The target is a PfkB domain-containing carbohydrate kinase from Alphaproteobacteria. The site is a stretch of beta strands and neighbouring loops, with exposed hydrophobic side chains among polar and charged ones.

Target sequence: MNFQMHSMSASYGQVVGTGLVALDRIHVDEQEPLFEELGGSCGNVLISLAMLGRSVIPLLRLGTDRVGERLERDLRLAGADTKLVWLDEEIRTPVIVEMLDLASSDHSFSFVCPHSFERFGGFEPITLRELEPARPAVSSCAVFYADRVSAAICDAMEAAADGGAIVHFEPSSISDPDLFERALSAAHIFKYSADRLDPDVAERLRPEAFSIVTAGRFGLEVRHDGAAYRCEAIDAGVVKDTCGAGDMVTLGLIDAIIQAGVRGSEGLSLPIVLSGVKSGQRLAAANCAYIGARGLFRERGPQHARTILAAF

Starting design, a helical minibinder of 66 residues: GLSLKEFFRGFRLMNKFIRENPGADLDDFVEHLKKIVPPEFFKKFKKFLDEHFDEEDYKELKDLNS

Co-folded model of the target and the binder:
């Protein structure tokens, strides 16, 4: 029995990730903000992994503003190693206004201030300047997460793949087709929403990679080696806010990959992927009872989230 | 100017349109909005968009919607 050898170092379970991290400013029923918390798709996945005790290194460019300092601090206090979070005077850290209608459980977003009409900062990708000091972590991590592209992000995804990481690519849109193709070619897991991308984009994915297409209340589909596997949505019961549901699925998937001790793409298997997305679906369903993308973590804590992920 | 309530109404309608029409752009939303809201509101929200919100902003909002 060699379980001890498979679980010995942080690099076996280490996640490096880059993408959208923002401050969520949450309004309920057209009132002043109820609260603020770290958000963004990348932010939600990485901070939640850190709160679950996983080794996490965010690779980010944020502003030197109060928001950027708060987001770095929130990641650090959650247990992430923030040595690769760069604060830059030329950047305004993103703020996302969420507008939740409790009666309908519908949420809407804005990155324009409802009072001043000024635009909050947008996503700013890492550049080669931030990537170069990150290369040791990128090349040795178990999972590399990206939900955005740039030349430097694609370089990082390729370096991670070369180092034996599982590369998880989860874009919301196609901003640059050439960079998208590079990212897709490096990905071992390509996850996307049917609401945002045409399924035809997955046709160029290598057949041995996994594509995961989500469709909200209709569940999700995993495709691998020319076959498709449906995972029905879990009934959430009382729903307050579905924001972050996709991020909870991604969290469950990445947690399962780490729990299984996967190192290298040949260690990633359909049973691991299916188990991970199903545990993530349980977490997403539970999270819907609370306001905000990480309401379950805020209201019940990470040990409760761990219990849900571990359940059948 | 545009009140807080009018701001939220306009952005709710835009987010809904994005989710229901993934291939559409900002001009498509503006044409849709003209058909479904009172002219007074349309004029106010259109003016806000002309001054503070462009196609790049629309694309970023699409990235946020799930």
């Amino acid at each position: 029995m060699n379980f001890q050898m498979h679980s010995m170092s942080a690099s076996y379970g280490q996640v490096v990730g880059t993408g959208l991290v923002a401050l969520d400013r949450i309004h309920v029923d057209e009132q002043e903000p109820l609260f603020e918390e770290l958000g963004g798709s990348c932010g939600n996945v990485l901070i939640s992994l850190a709160m679950l005790g996983r080794s996490v290194i965010p690779l980010l460019r944020l502003g030197t503003d109060r928001v950027g300092e708060r987001l770095e601090r929130d990641l650090r206090l959650a247990g992430a190693d923030t040595k690769l979070v760069w604060l830059d005077e030329e950047i305004r850290t993103p703020v996302i206004v969420e507008m939740l209608d409790l009666a309908s459980s519908d949420h809407s977003f804005s990155f324009v201030c409802p009072h001043s009409f000024e635009r909050f900062g947008g996503f700013e990708p890492i550049t080669l300047r931030e990537l170069e000091p990150a290369r040791p972590a990128v090349s040795s991590c178990a999972v590399f997460y990206a939900d955005r592209v740039s030349a430097a992000i694609c370089d990082a995804m390729e370096a991670a793949a070369d180092g034996g990481a599982i590369v998880h690519f989860e874009p919301s849109s196609i901003s640059d087709p050439d960079l998208f193709e590079r990212a897709l070619s490096a990905a071992h897991i390509f996850k996307y929403s049917a609401d945002r991308l045409d399924p035809d984009v997955a046709e160029r994915l290598r057949p041995e990679a996994f594509s995961i297409v989500t469709a909200g209340r209709f569940g999700l589909e995993v495709r691998h080696d020319g076959a498709a596997y449906r995972c029905e949505a879990i009934d959430a019961g009382v729903v307050k806010d579905t924001c972050g549901a996709g991020d909870m699925v991604t969290l469950g998937l990445i947690d399962a990959i780490i729990q299984a001790g996967v190192r290298g793409s040949e260690g990633l298997s359909l049973p691991i992927v299916l188990s991970g997305v199903k545990s993530g679906q349980r977490l997403a369903a539970a999270n819907c009872a609370y306001i905000g993308a990480r309401g379950l973590f805020r209201e019940r804590g990470p040990q409760h989230a761990r219990t849900i992920l571990a359940a059948f | 100017g545009l009140s807080l309530k009018e701001f939220f109404r306009g952005f709710r309608l835009m987010n809904k349109f994005i989710r229901e029409n993934p291939g559409a752009d900002l001009d498509d939303f503006v044409e849709h909005l003209k058909k479904i809201v009172p002219p007074e509101f349309f004029k106010k929200f259109k003016k806000f968009l002309d001054e503070h919100f462009d196609e790049e902003d629309y694309k970023e909002l699409k990235d946020l919607n799930s």

Every complex here is a computed model, and every outcome is predicted rather than measured. Residues belong to the binder unless marked as the target's.

## Step 1: L2F/F7G

L2, in the opening loop, touches target F117, while F7 in helix 1 lies against target S110, V112, C113, P114 and F117. The predicted effect is strongly negative, and the start remains the running best. The variant cannot be placed reliably on the target. Glycine removes a large side chain and tends to destabilize helices, so F7G is the likelier cause, though it is not tested alone.

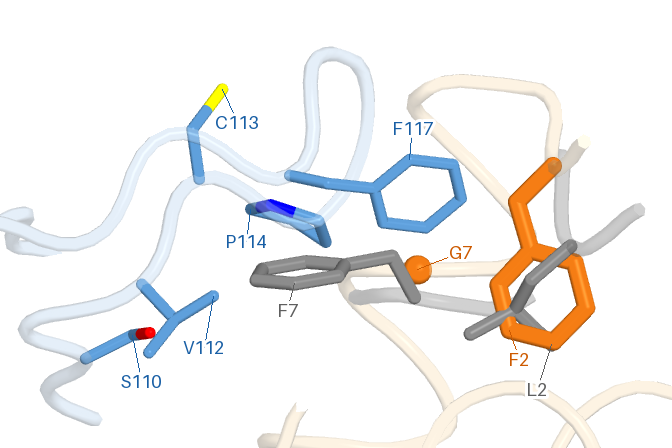
F7G and L2F beside target S110, V112, C113, P114 and F117, with old side chains gray, new ones orange and target residues blue. Here and below, any dashes link polar atoms that lie close in one sampled model; the discussion ignores those that don't recur across predictions.

## Step 2: V30I/D50E

Neither V30 in helix 2 nor D50 in helix 3 has a lasting contact with the target. The modelled interaction is essentially unchanged, so the pair is not kept. Both conservative replacements stay off the interface, and L4 loses its contact with target H115 at no evident cost.

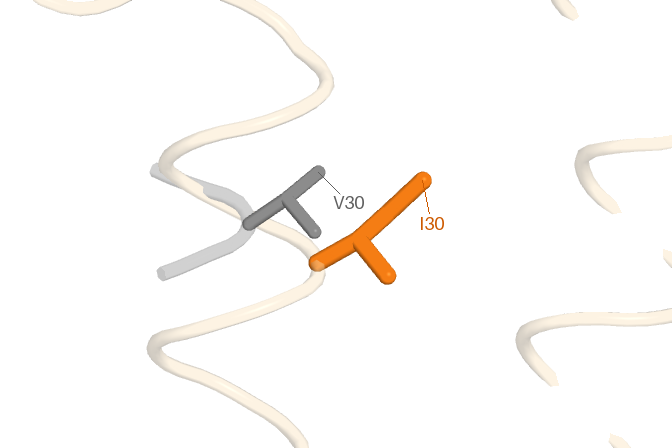
V30I, with no target residue near enough to draw.

## Step 3: F8I/K34E/E60V

F8 in helix 1 meets target H27, E30 and M99, E60 in helix 4 rests on target F111, and K34 in helix 2 has no regular partner. The variant is superior by the score and becomes the running best.

I8 and V60 keep those partners, and E34 gains none. L4 trades target H115 for E32, while D63 loses its hydrogen bond to target S172 and L64 its contact with target I96. Valine may suit an aromatic neighbour better than charged glutamate does, and isoleucine may fit more easily, but the contributions cannot be separated.

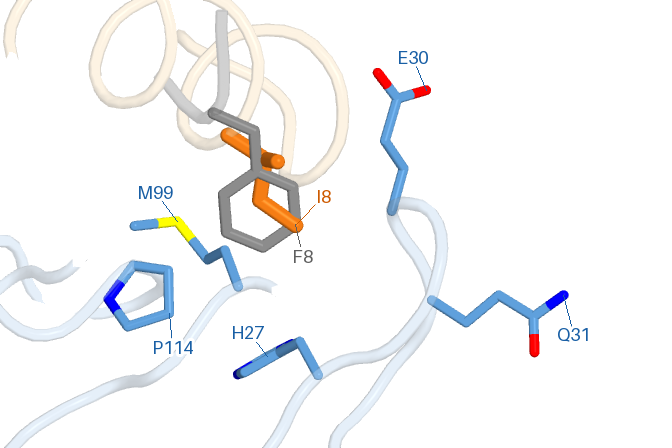
F8I among target H27, E30, Q31, M99 and P114.

## Step 4: F41H/Y58F

F41 in helix 3 and Y58 in helix 4 both lie outside the interface. The modelled interaction gets stronger, and both mutations are carried forward. Neither new residue engages the target consistently, so the contacts do not explain the gain.

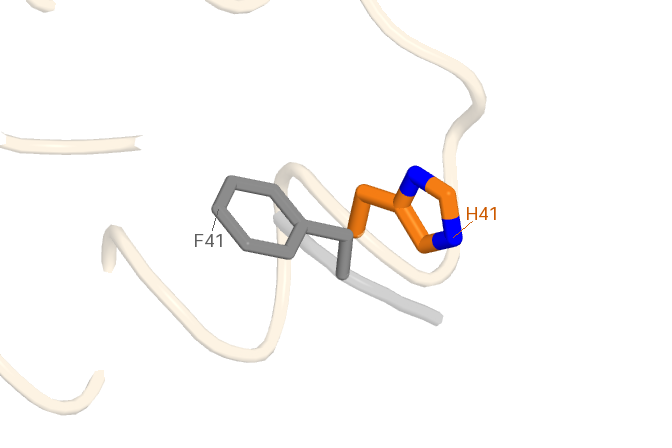
F41H, too far from the target for any of its residues to appear.

## Step 5: R19S/D63A

In the running best, R19 in helix 1 forms a salt bridge with target D106, and D63 in helix 4 grazes target S172 and S173. This variant is expected to be a weaker binder and is dropped. S19 has no stable partner, while A63 only brushes target S172, S173 and R196. The lost salt bridge is a plausible cause, although D63A may contribute.

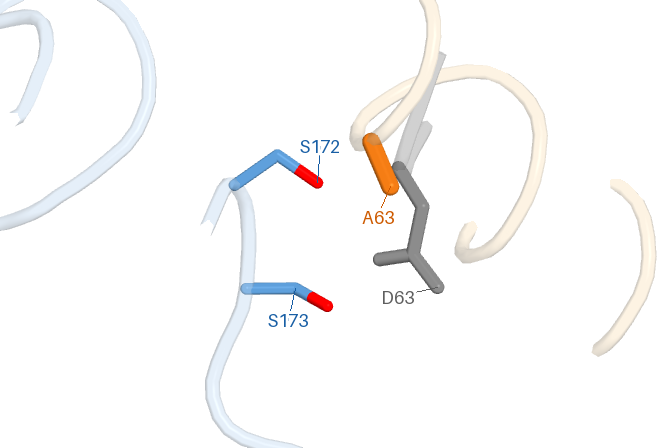
D63A near target S172 and S173.

## Step 6: N15Y

N15 in helix 1 touches target S108 and hydrogen bonds to the backbone of target F109. With tyrosine, the modelled interaction gets much weaker, so asparagine stays. The ring lies against target H107 and S108, but the hydrogen bond is gone, and a new one from N65 to target F109 does not compensate. A small amide probably suits this strand's exposed backbone better than a bulky ring.

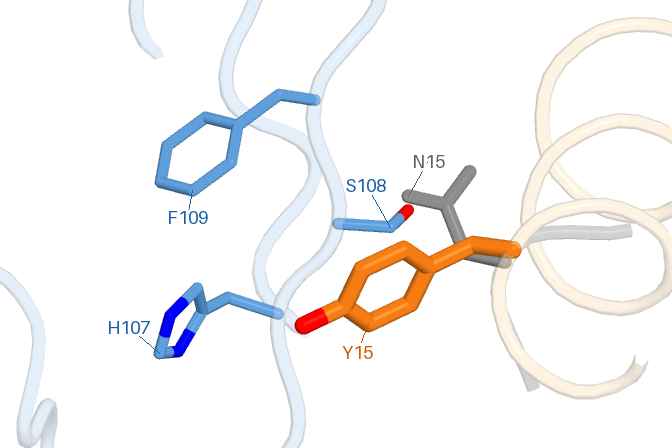
N15Y alongside target H107, S108 and F109.

## Step 7: N65V

N65, at the end of helix 4, makes only glancing contact with target F109 and R196. The predicted effect is positive, and V65 joins the running best. Its own contacts remain just as faint, but R19 gains a hydrogen bond to the backbone of target H107, and F53 reaches target F111. The benefit may therefore be indirect, through a small shift in how the binder sits.

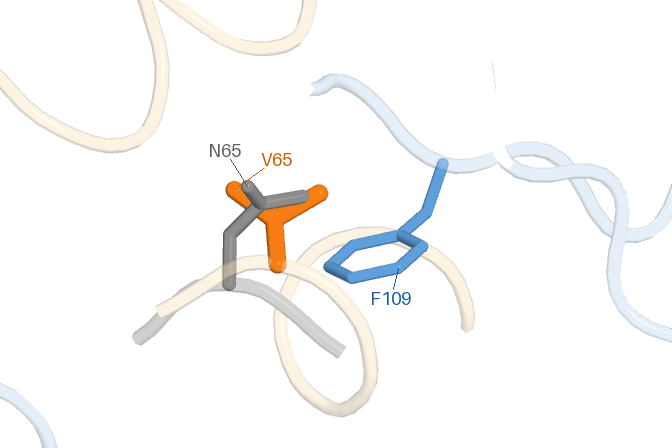
N65V near target F109.

## Step 8: F11I

F11 in helix 1 covers target M99, S110 and V112. Isoleucine is far inferior by the score and is rejected. I11 reaches only target M99, F7 loses target S110 and C113, and F53 loses target F111, though F48 picks up target V112. The ring apparently both spans the patch and helps seat its neighbours.

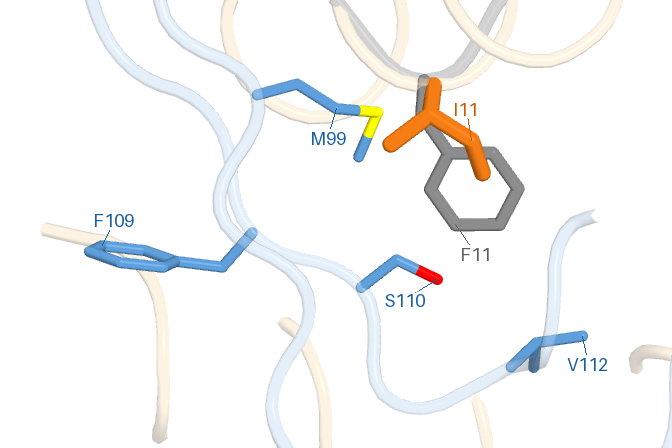
F11I facing target M99, F109, S110 and V112.

## Step 9: I8Q

I8 sits against target H27, E30 and M99. Glutamine makes the modelled interaction weaker, so I8 is retained. Q8 still touches target E30 and M99, and it hydrogen bonds to target H27 and the backbone of target E30. Those bonds may not repay the cost of taking a polar amide out of water.

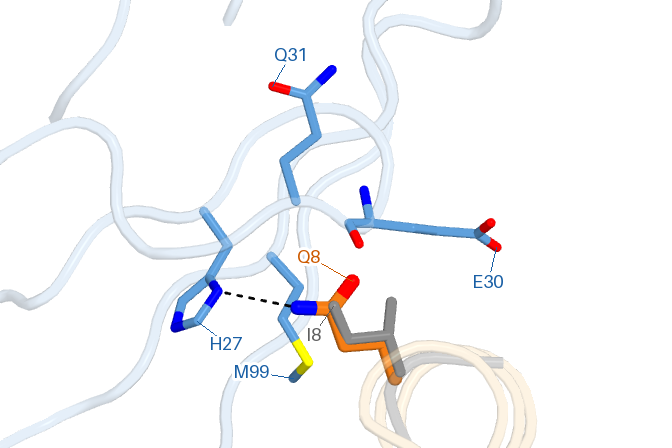
I8Q beside target H27, E30, Q31 and M99.

## Step 10: R9Q/L64V

R9 in helix 1 forms a salt bridge with target E30. L64 in helix 4 contacts target I96 and F109, and its backbone hydrogen bonds to target R196. The result is expected to be a much weaker binder and is set aside.

Q9 replaces the salt bridge with a hydrogen bond, and V64 loses target I96 while keeping its other contacts. The missing charge, the shorter hydrophobic reach or both could be responsible.

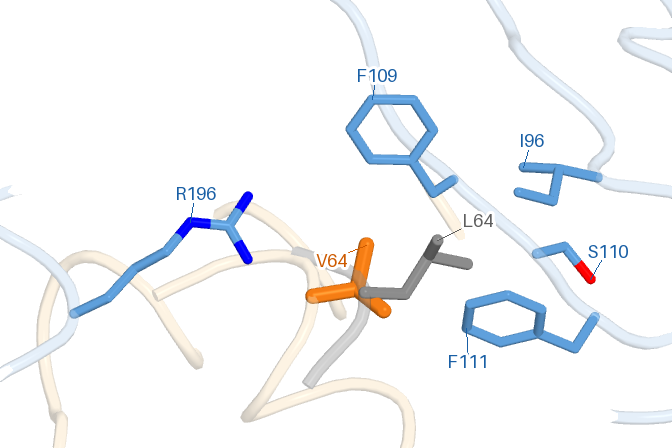
L64V with target I96, F109, S110, F111 and R196.

## Step 11: F7W/H52I/L64F

F7 now spans target M99, S110, V112, C113, P114 and F117. H52 in helix 3 touches target F117 and bonds through its backbone to target R119, while L64 lies on target I96 and F109. Together these mutations have a large negative predicted effect, and none is kept.

W7 gains target V97 but loses C113, and I52 and F64 retain their predecessors' partners. The larger side chains at 7 and 64 may fit poorly, but such similar contacts do not explain the size of the drop.

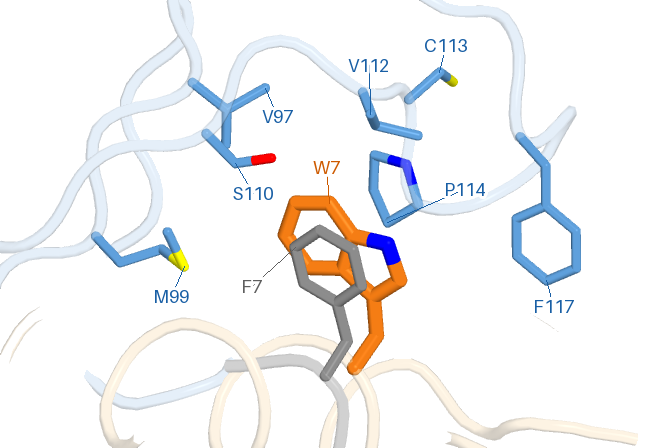
F7W amid target V97, M99, S110, V112, C113, P114 and F117.

## Step 12: I8F/V60I

I8, next to target H27, E30 and M99, reverts to phenylalanine, while V60, on target F111, grows by one carbon. By the score, the pair is far inferior, and the running best stands. F8 adds target P114 and I60 keeps target F111, but L4 loses target Q31 and E32, and F7 loses target S110. Extra bulk at position 8 may displace helix 1, although V60I cannot be ruled out.

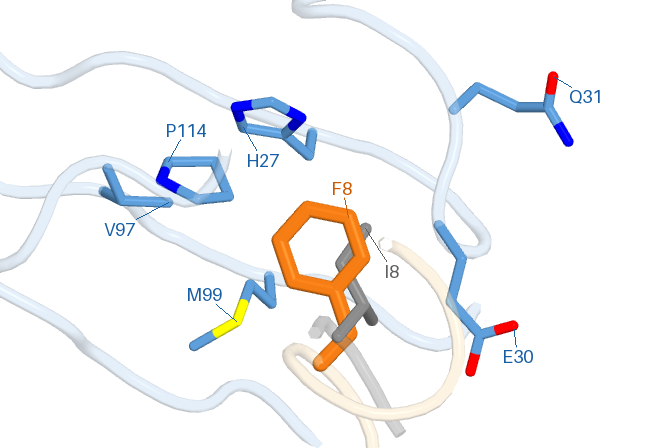
I8F surrounded by target H27, E30, Q31, V97, M99 and P114.

## Step 13: K5Y/I8R

In helix 1, K5 just skims target E30, and I8 contacts target H27, E30 and M99. The modelled interaction gets far weaker, and both mutations are discarded. Y5 leans on target E30, while R8 hydrogen bonds to target H27 and the backbone of target E30. L4 and F7 lose the same contacts as in step 12, again suggesting crowding, here by either new residue.

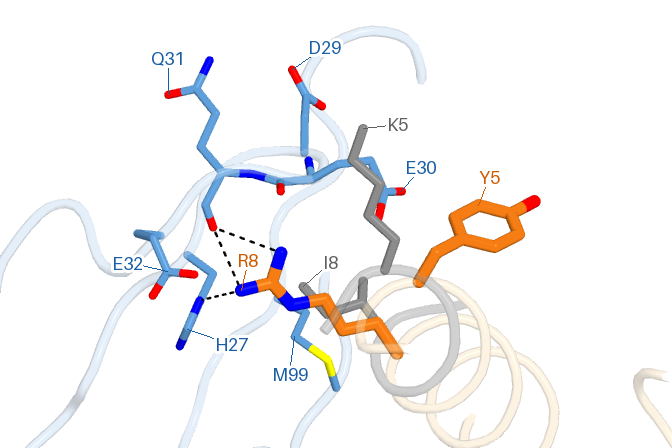
I8R and K5Y near target H27, D29, E30, Q31, E32 and M99.

## Step 14: L4N/F7V/F48V

L4 in helix 1 touches target Q31, E32 and P114, F7 covers the patch around target V112, and F48 in helix 3 meets target F117. The predicted effect is sharply negative, leaving the running best unchanged. No dependable binding arrangement emerges, probably because so much hydrophobic surface disappears at once.

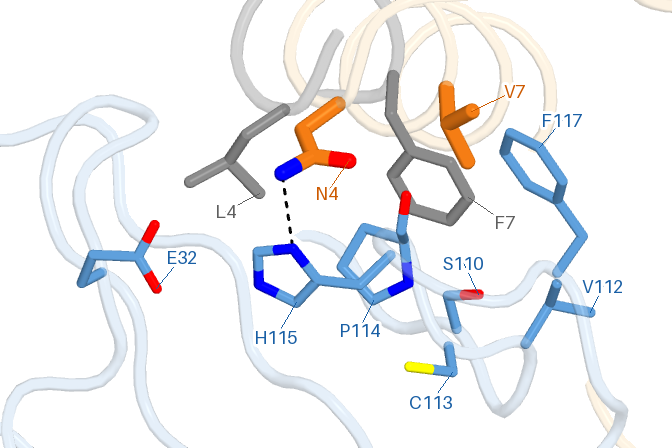
F7V and L4N with target E32, S110, V112, C113, P114, H115 and F117.

## What the predictions favor

The overall best is the step 7 design, carrying F8I/K34E/F41H/Y58F/E60V/N65V. It is expected to be a much stronger binder than the start, and its interface is modelled with confidence.

Final sequence: GLSLKEFIRGFRLMNKFIRENPGADLDDFVEHLEKIVPPEHFKKFKKFLDEHFDEEDFKVLKDLVS

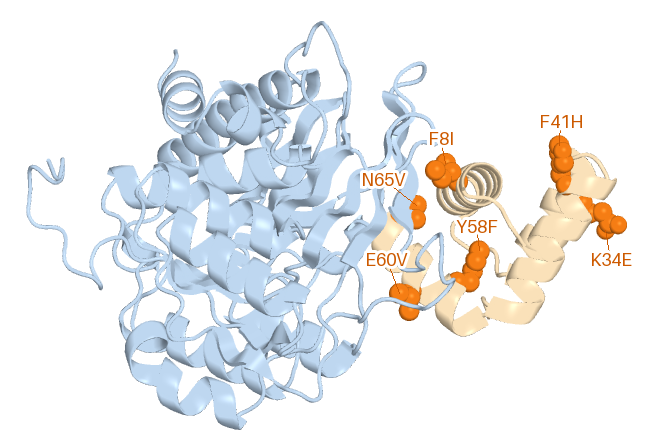
The final complex, with the target pale blue, the binder pale orange and side chains that differ from the start as orange spheres.

The predictions favor a hydrophobic face on helix 1, with phenylalanines at 7 and 11 over target M99, S110 and V112, and a compact isoleucine at 8. Polar residues border this face: R9 and R12 pair with target E30, while N15 and R19 bond to the backbone of target F109 and H107, respectively. Elsewhere, F48 and H52 meet target F117, D57 pairs with target R119, nonpolar F53 and V60 cover target F111, and leucine at 64 reaches target I96 and F109.

The clearest evidence, from single mutations, supports I8, F11, N15 and V65, while the other preferences rest on grouped mutations or contacts alone. The models argue against shrinking the aromatic residues of helix 1, adding bulk at 7, 8 or 15, resizing L64, or removing the arginines at 9 and 19. They also disfavor a polar residue at 8, even one that makes new hydrogen bonds.